The target is the flagellar protein FlbD.

Target sequence: MILLTKRNHEKFLVNHLQIEHIECIPESKITMMNHDYYLVRESVEEIIDKIAVYNAKVQDIHREISVTDKR

Starting minibinder: GEEEEEEEALEELAVLLDIMIFGGRYRSPILRRRFRRIFRSLPPSSQRIASEALQEVLRENGLPPAPPDGDPLGAMEEEMEQLAEHLRRRASQ

This is the structural model for those sequences.
């Protein structure tokens, strides 16, 4: 899940695995698989970067926990 | 500053939710303790962001939210356990 900003500056977490597609009109519009949508202040490029950073963090935490749980 | 620290904490909570629920690690005492510490460090507005995100994942899975007891951390822990149990049952089918 990634943290994004609505047009009214409200922060929210979105499950990026449920995103169907993202459009630039001219603001970013995120359409979910259930047909809900969000208008967000982040650019499409910023959203893609947040997803990449999130995935890296998940991998880092998985590695950390595997070492700790063996103890 | 302060806003950036809150965003980083929310992002870490989101990662912990992912690992505990979808990674099958919801019973890890280390992860539960880390989740509780970070959640309790957040202001109520940021706690609400995390709670709403988890409730959305429950809805995506056809599960009801936990009853509000006035303890947002306890409600989230019940919801995480319910969701993790649900996903484990689906994986065994």
């Amino acid at each position: 899940m990634i943290l994004l900003t609505k047009r009214n500056h409200e922060k929210f977490l979105v499950n990026h695995l449920q995103i169907e597609h993202i459009e630039c009109i001219p603001e970013s519009k995120i359409t979910m698989m259930n047909h809900d949508y969000y208008l967000v202040r982040e650019s499409v490029e910023e959203i893609i970067d947040k997803i990449a950073v999130y995935n890296a963090k998940v991998q880092d935490i998985h590695r950390e926990i595997s070492v700790t749980d063996k103890r | 500053g302060e806003e950036e620290e809150e965003e980083e904490a929310l992002e870490e909570l989101a990662v912990l939710l992912d690992i505990m629920i979808f990674g099958g690690r919801y019973r890890s005492p280390i992860l539960r303790r880390r989740f509780r510490r970070i959640f309790r460090s957040l202001p109520p507005s940021s706690q609400r962001i995390a709670s709403e995100a988890l409730q959305e994942v429950l809805r995506e899975n056809g599960l009801p939210p936990a009853p509000p007891d006035g303890d947002p951390l306890g409600a989230m822990e019940e919801e995480m356990e319910q969701l993790a149990e649900h996903l484990r049952r689906r994986a065994s089918q």

All structures and binding outcomes here are computational predictions, and none comes from an assay.

## Candidate 1: Ile49 to Glu

Within the binder, the Ile49 to Glu substitution sharply decreases predicted affinity for the target. In the parent, the best design so far, Ile49 on helix 3 rests against target Lys11, Phe12 and Leu13. With Glu, no reliable pose emerges, probably because a charge suits this largely nonpolar patch poorly.

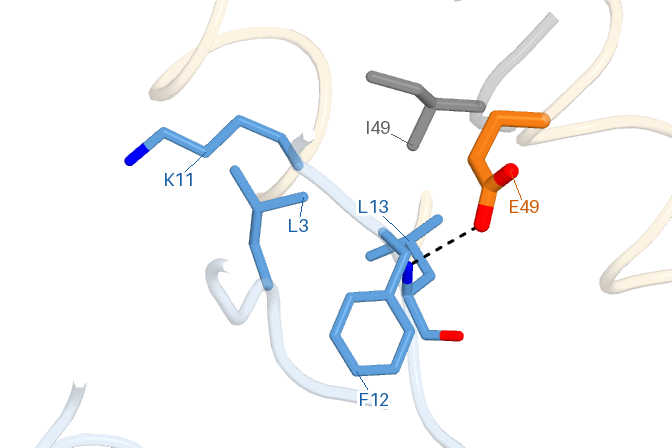
Binder Ile49 to Glu, with the old side chain in gray, the new one in orange and target Leu3, Lys11, Phe12 and Leu13 in blue. In every panel, a dashed line is a polar contact in that particular model; a bond that most other predictions lack is treated as absent in the text.

## Candidate 2: Ala14 to Leu

Introduced into binder helix 1, Ala14 to Leu severely compromises predicted affinity. Ala14 sits against target Met1 and Leu13, whereas the Leu variant cannot be placed with confidence. A space that suits a methyl group may be too tight for leucine.

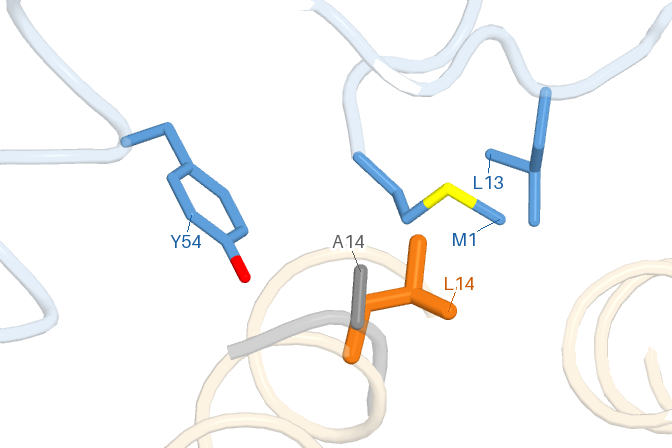
Ala14 to Leu, with target Met1, Leu13 and Tyr54.

## Candidate 3: Ala14 to Ile

When Ala14 to Ile is modeled, the complex is destabilized. Ile still meets target Met1 and Leu13, and binder Leu16 gains target Ile61, but binder Leu17 loses Met1 and binder Ile49 loses target Phe12. The extra bulk seems to disturb neighboring packing, and Ala14 stays.

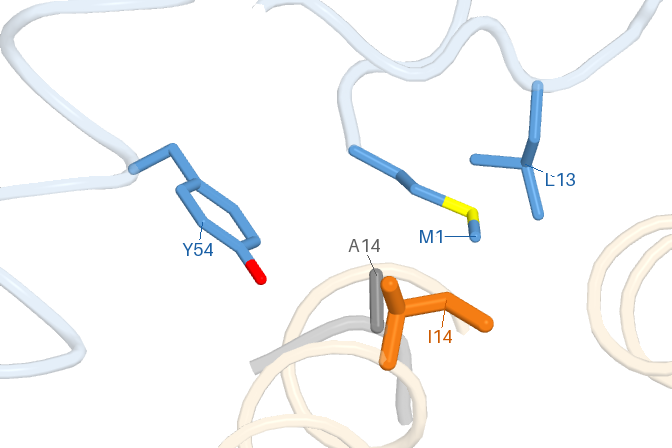
Ala14 to Ile, with target Met1, Leu13 and Tyr54.

## Candidate 4: Ala53 to Gly

In binder helix 3, Ala53 to Gly increases predicted affinity. Ala packs against target Leu13, while Gly only grazes Leu13 and Met1, but binder Val57 gains contact with target Met1 and Asn15. Removing the methyl may let the helix settle closer. This candidate becomes the parent.

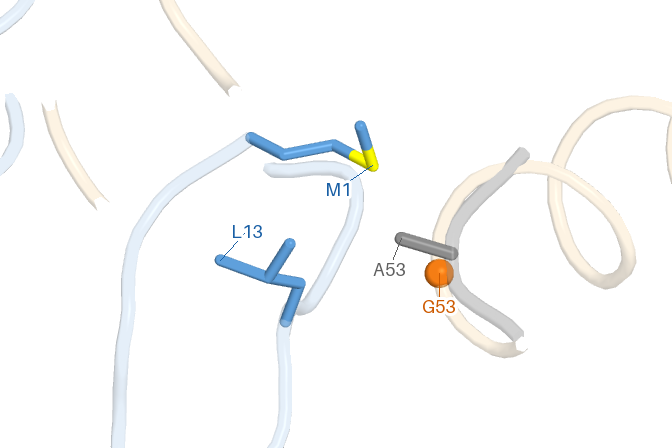
Ala53 to Gly, with target Met1 and Leu13.

## Candidate 5: Leu17 to Trp

Introduced into binder helix 1, Leu17 to Trp gives a lower computed affinity. Leu touches target Met1, and Trp reaches target Leu13 as well. The added contact does not explain the loss, though the large ring may fit awkwardly. Leu17 is retained.

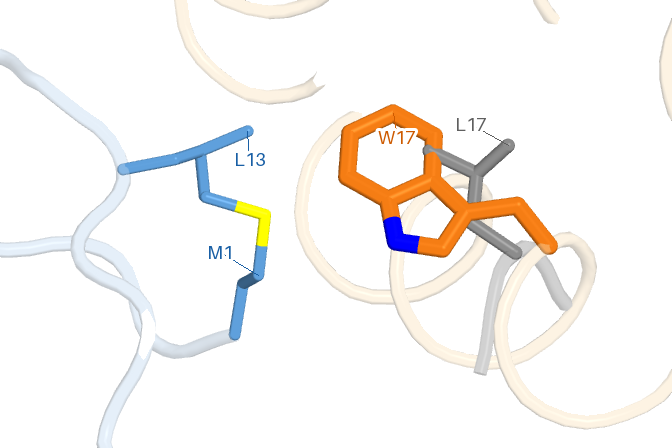
Leu17 to Trp, with target Met1 and Leu13.

## Candidate 6: Asp18 to Asn

When Asp18 to Asn is modeled in binder helix 1, the stability of the complex is essentially unaffected. Asn keeps the hydrogen bond and packing with target Tyr54 and also touches target Val58. The negative charge appears dispensable, but the parent keeps Asp.

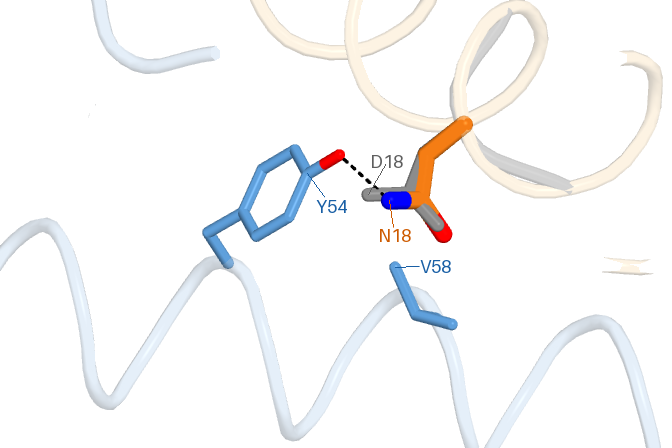
Asp18 to Asn, with target Tyr54 and Val58.

## Candidate 7: Leu10 to Tyr

In binder helix 1, Leu10 to Tyr greatly decreases expected affinity. Leu10 lies against Leu3 on a target strand, and the Tyr variant has no dependable pose. A rigid aromatic ring is plausibly too large here, and the parent stands.

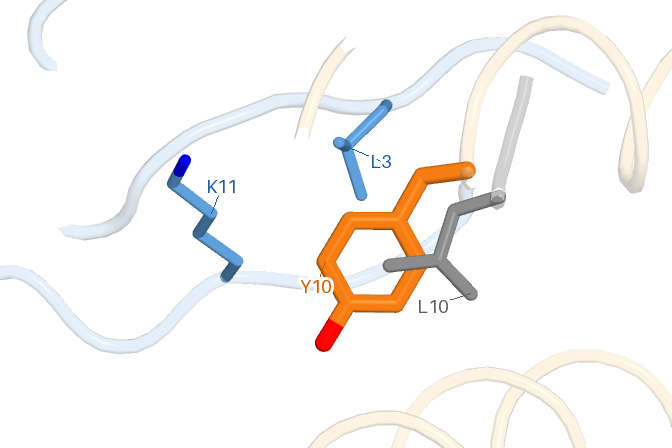
Leu10 to Tyr, with target Leu3 and Lys11.

## Candidate 8: Ala14 to Thr and Arg25 to Met

Introduced together, Ala14 to Thr and Arg25 to Met compromise the binder's predicted affinity. Thr14 keeps the packing with target Met1 and Leu13, hydrogen bonds to the Met1 backbone and makes a backbone hydrogen bond to target Tyr54. In the binder loop, Met25 trades a salt bridge with target Asp69 for packing against target Ile65. Crowding at position 14 or the lost charge pair could be responsible, and neither substitution is kept.

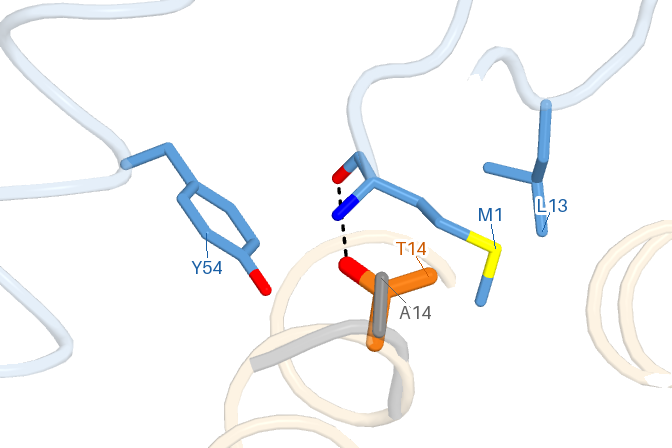
Ala14 to Thr, with target Met1, Leu13 and Tyr54.

## Candidate 9: Leu10 to Phe

When Leu10 to Phe is modeled, the complex is strongly destabilized. Phe retains target Leu3 and reaches target Leu13, but binder Ala14 loses target Met1 and binder Ile49 loses Leu13. The ring seems to displace its neighbors, suggesting that the trouble with Tyr goes beyond its hydroxyl. Phe is dropped.

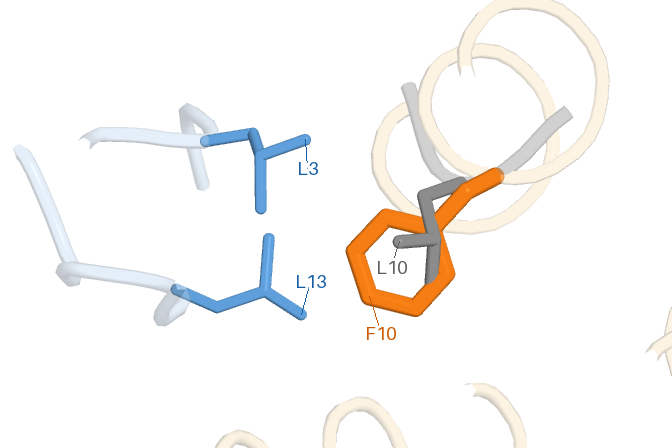
Leu10 to Phe, with target Leu3 and Leu13.

## Candidate 10: Glu7 to Leu and Leu10 to Arg

Within binder helix 1, Glu7 to Leu plus Leu10 to Arg sharply decreases predicted affinity. Both parent residues touch target Leu3, and Glu7 forms a salt bridge with target Lys11. The variant yields no trustworthy pose and is set aside. Removing the acid and putting a charge beside Leu3 could each hurt, but their effects cannot be separated.

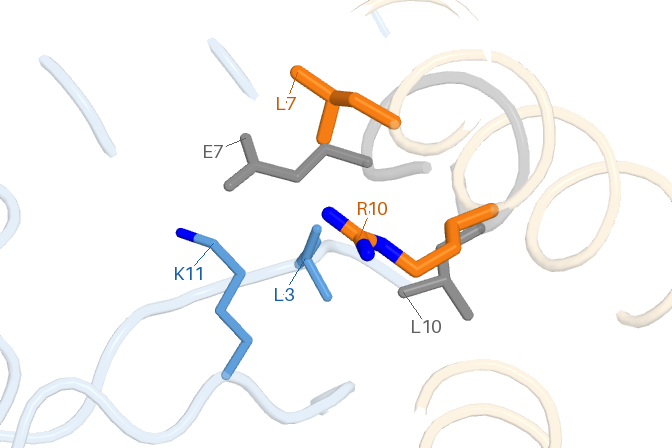
Glu7 to Leu and Leu10 to Arg, with target Leu3 and Lys11.

## Candidate 11: Asp18 to Tyr

Introduced into the binder, Asp18 to Tyr leaves computed affinity roughly conserved. The hydrogen bond to target Tyr54 disappears, and the ring lies against the target's Leu17, Tyr54 and Val58. Broader packing may offset the lost bond. Asp18 remains in the parent.

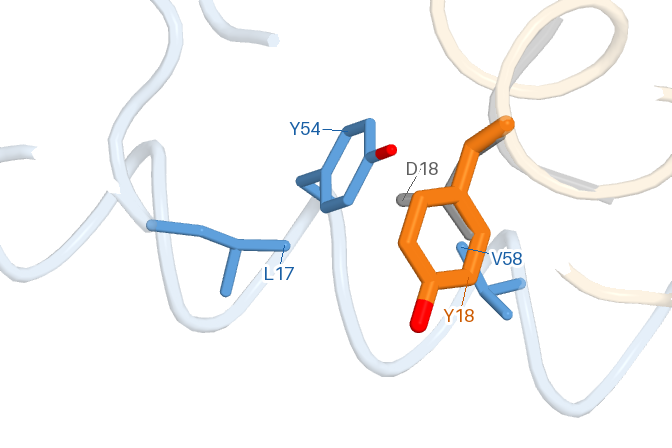
Asp18 to Tyr, with target Leu17, Tyr54 and Val58.

## Candidate 12: Ile49 to Leu

When Ile49 to Leu is modeled, the complex is destabilized. Binder Ile49 spans target Lys11, Phe12 and Leu13, while Leu holds only Lys11. Since both side chains are nonpolar and equal in size, the branching of Ile probably fits this strand better, and it stays.

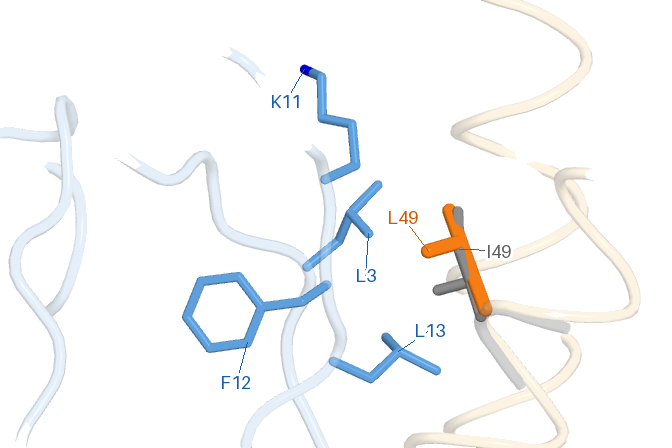
Ile49 to Leu, with target Leu3, Lys11, Phe12 and Leu13.

## Candidate 13: Ala14 to Glu

Within the binder, Ala14 to Glu greatly decreases predicted affinity. Ala nestles against target Met1 and Leu13, but with Glu the binder has no convincing placement. Both bulk and charge are likely unwelcome beside these nonpolar residues, and Ala14 is kept.

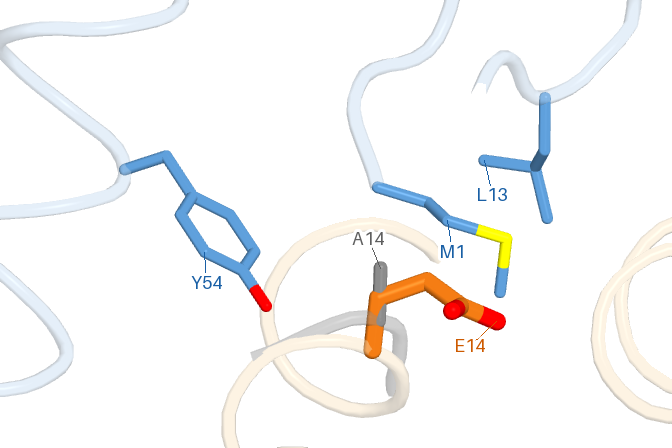
Ala14 to Glu, with target Met1, Leu13 and Tyr54.

## Candidate 14: Leu31 to Val

Introduced into binder helix 2, Leu31 to Val gives about the same expected affinity. Either side chain reaches Ile65 on the target helix, so a shorter aliphatic group appears sufficient. The parent is unchanged.

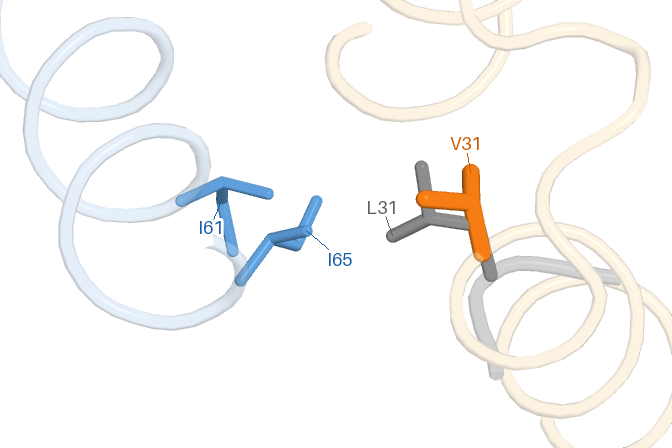
Leu31 to Val, with target Ile61 and Ile65.

## Candidate 15: Glu11 to Asp

With Glu11 to Asp in binder helix 1, the modeled complex is about as stable as before. Glu11 touches target Leu3 and forms salt bridges with target Lys50 and Lys57, whereas the shorter Asp only brushes Leu3 and Lys57. Target Lys11 gains a salt bridge with binder Glu3 and packing with binder Glu7, which may compensate. Glu11 stays.

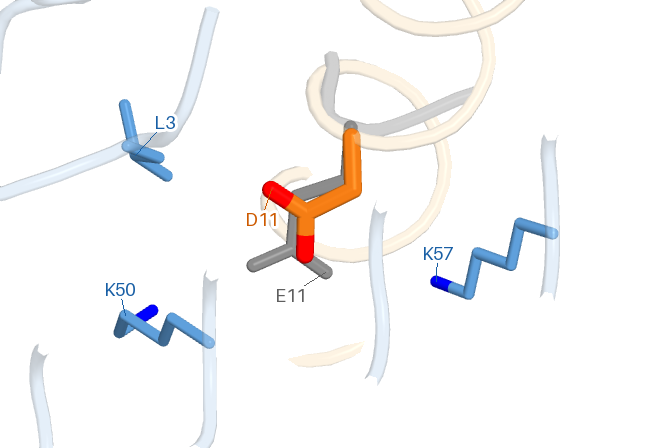
Glu11 to Asp, with target Leu3, Lys50 and Lys57.

## Candidate 16: Leu10 to Ile

Within the binder, Leu10 to Ile increases predicted affinity. The side chain's contact moves from target Leu3 to Leu13, and binder Glu11 loses its salt bridge with target Lys57. Ile may succeed by reaching Leu13 without the disruption seen with Phe. It joins Gly53 in the new parent.

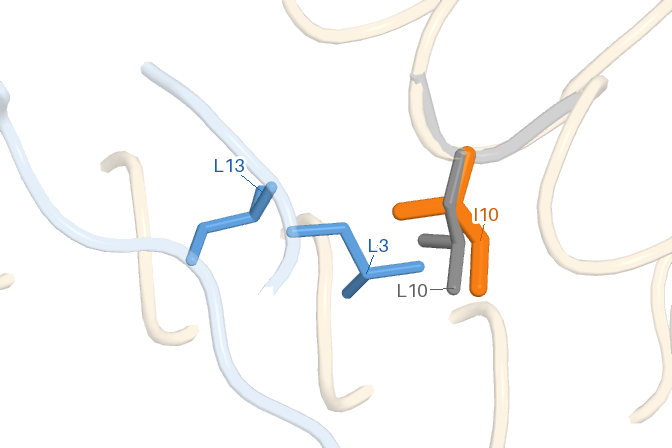
Leu10 to Ile, with target Leu3 and Leu13.

## Candidate 17: Val57 to Leu

Introduced into binder helix 3, Val57 to Leu gives an improved computed affinity. In this parent, Val57 only skims target Met1 and Asn15, while Leu packs against both. The longer side chain probably fills a gap, and it is carried forward.

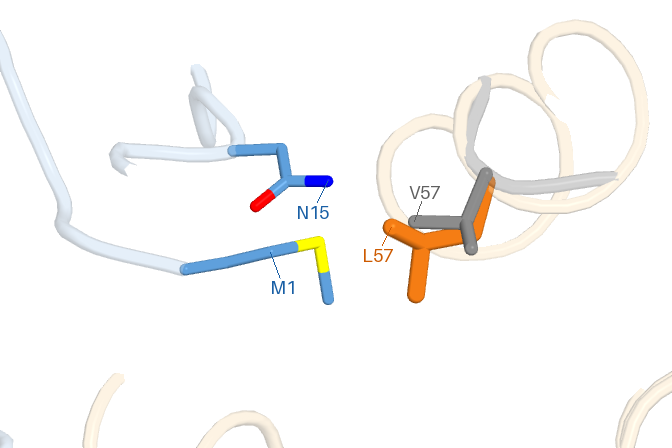
Val57 to Leu, with target Met1 and Asn15.

## Candidate 18: Val15 to Ser

When Val15 to Ser is modeled in binder helix 1, the complex is destabilized. Val15 sits against Tyr54, Lys57 and Val58 on the target helix, and Ser keeps only Lys57. Although binder Leu16 gains target Ile61, a small polar side chain seems to cover this surface poorly. Val15 is retained.

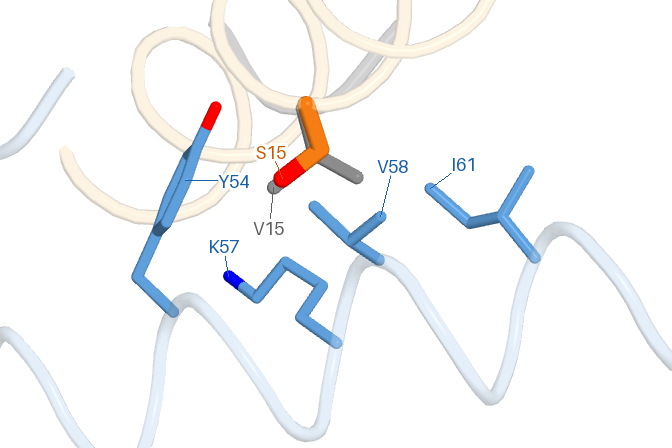
Val15 to Ser, with target Tyr54, Lys57, Val58 and Ile61.

## Candidate 19: Gly23 to Leu and Arg88 to Ala

Within the binder, Gly23 to Leu plus Arg88 to Ala increases predicted affinity. At the end of helix 1, Leu23 packs against target His62, which Gly hardly reaches. Position 88, on helix 4, has no consistent target contact with either side chain.

Elsewhere, binder Leu16 gains target Ile61, binder Leu17 gains target Met1, and binder Asp18 hydrogen bonds to the Met1 backbone. Binder Asp18, Ile19 and Glu60 lose packing with target Val58, His62 and Gln18, respectively. Leu23 makes the direct contact, but neither substitution is tested alone, so the gain belongs to the pair. Both are kept.

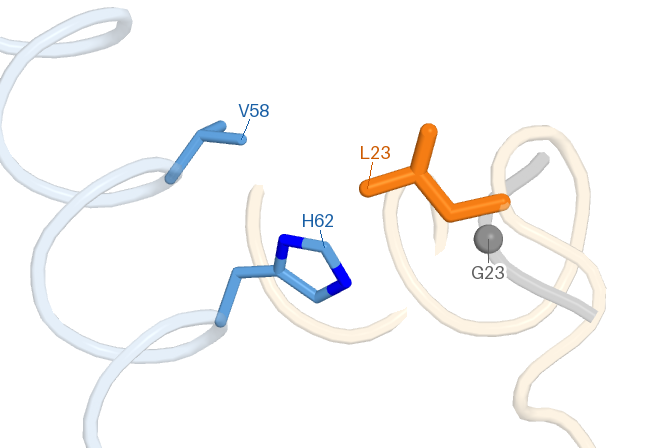
Gly23 to Leu, with target Val58 and His62.

## The final design

Candidate 19 is the best overall and is predicted to bind far better than the starting design. It carries Leu10 to Ile, Gly23 to Leu, Ala53 to Gly, Val57 to Leu and Arg88 to Ala.

Final sequence: GEEEEEEEAIEELAVLLDIMIFLGRYRSPILRRRFRRIFRSLPPSSQRIASEGLQELLRENGLPPAPPDGDPLGAMEEEMEQLAEHLARRASQ

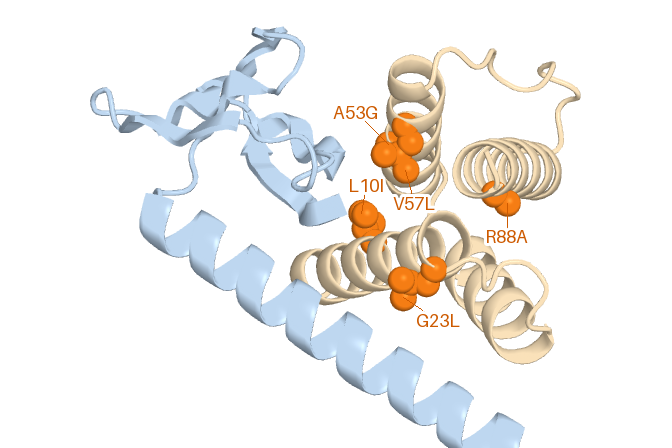
The final complex, with the target in pale blue, the binder in pale orange and side chains that differ from the start as orange spheres.

## What FlbD wants from a binder

The predictions favor closely fitted aliphatic side chains over the target strands bearing Met1, Leu3, Phe12 and Leu13. On the binder, this means Ile at positions 10 and 49, a small Ala at 14, and Leu at 17 and 57, with Gly at 53 apparently making room.

Along the target helix from Tyr54 to Ile65, they favor nonpolar cover from binder Val15, with Leu16 and Ile19 packing nearby and either Leu or Val at 31. Binder Leu23 against target His62 is supported only in combination with Ala88.

Polar positions look more forgiving. Binder position 18 accepts Asp, Asn or Tyr, and position 11 accepts Glu or Asp. The salt bridge from binder Glu7 to target Lys11 persists, though its value is never isolated.

The predictions argue against larger residues at binder position 14, aromatic rings at 10, Trp at 17, Ser at 15, and Glu or even Leu at 49. Over the target strands especially, they reward a matching shape more than added bulk.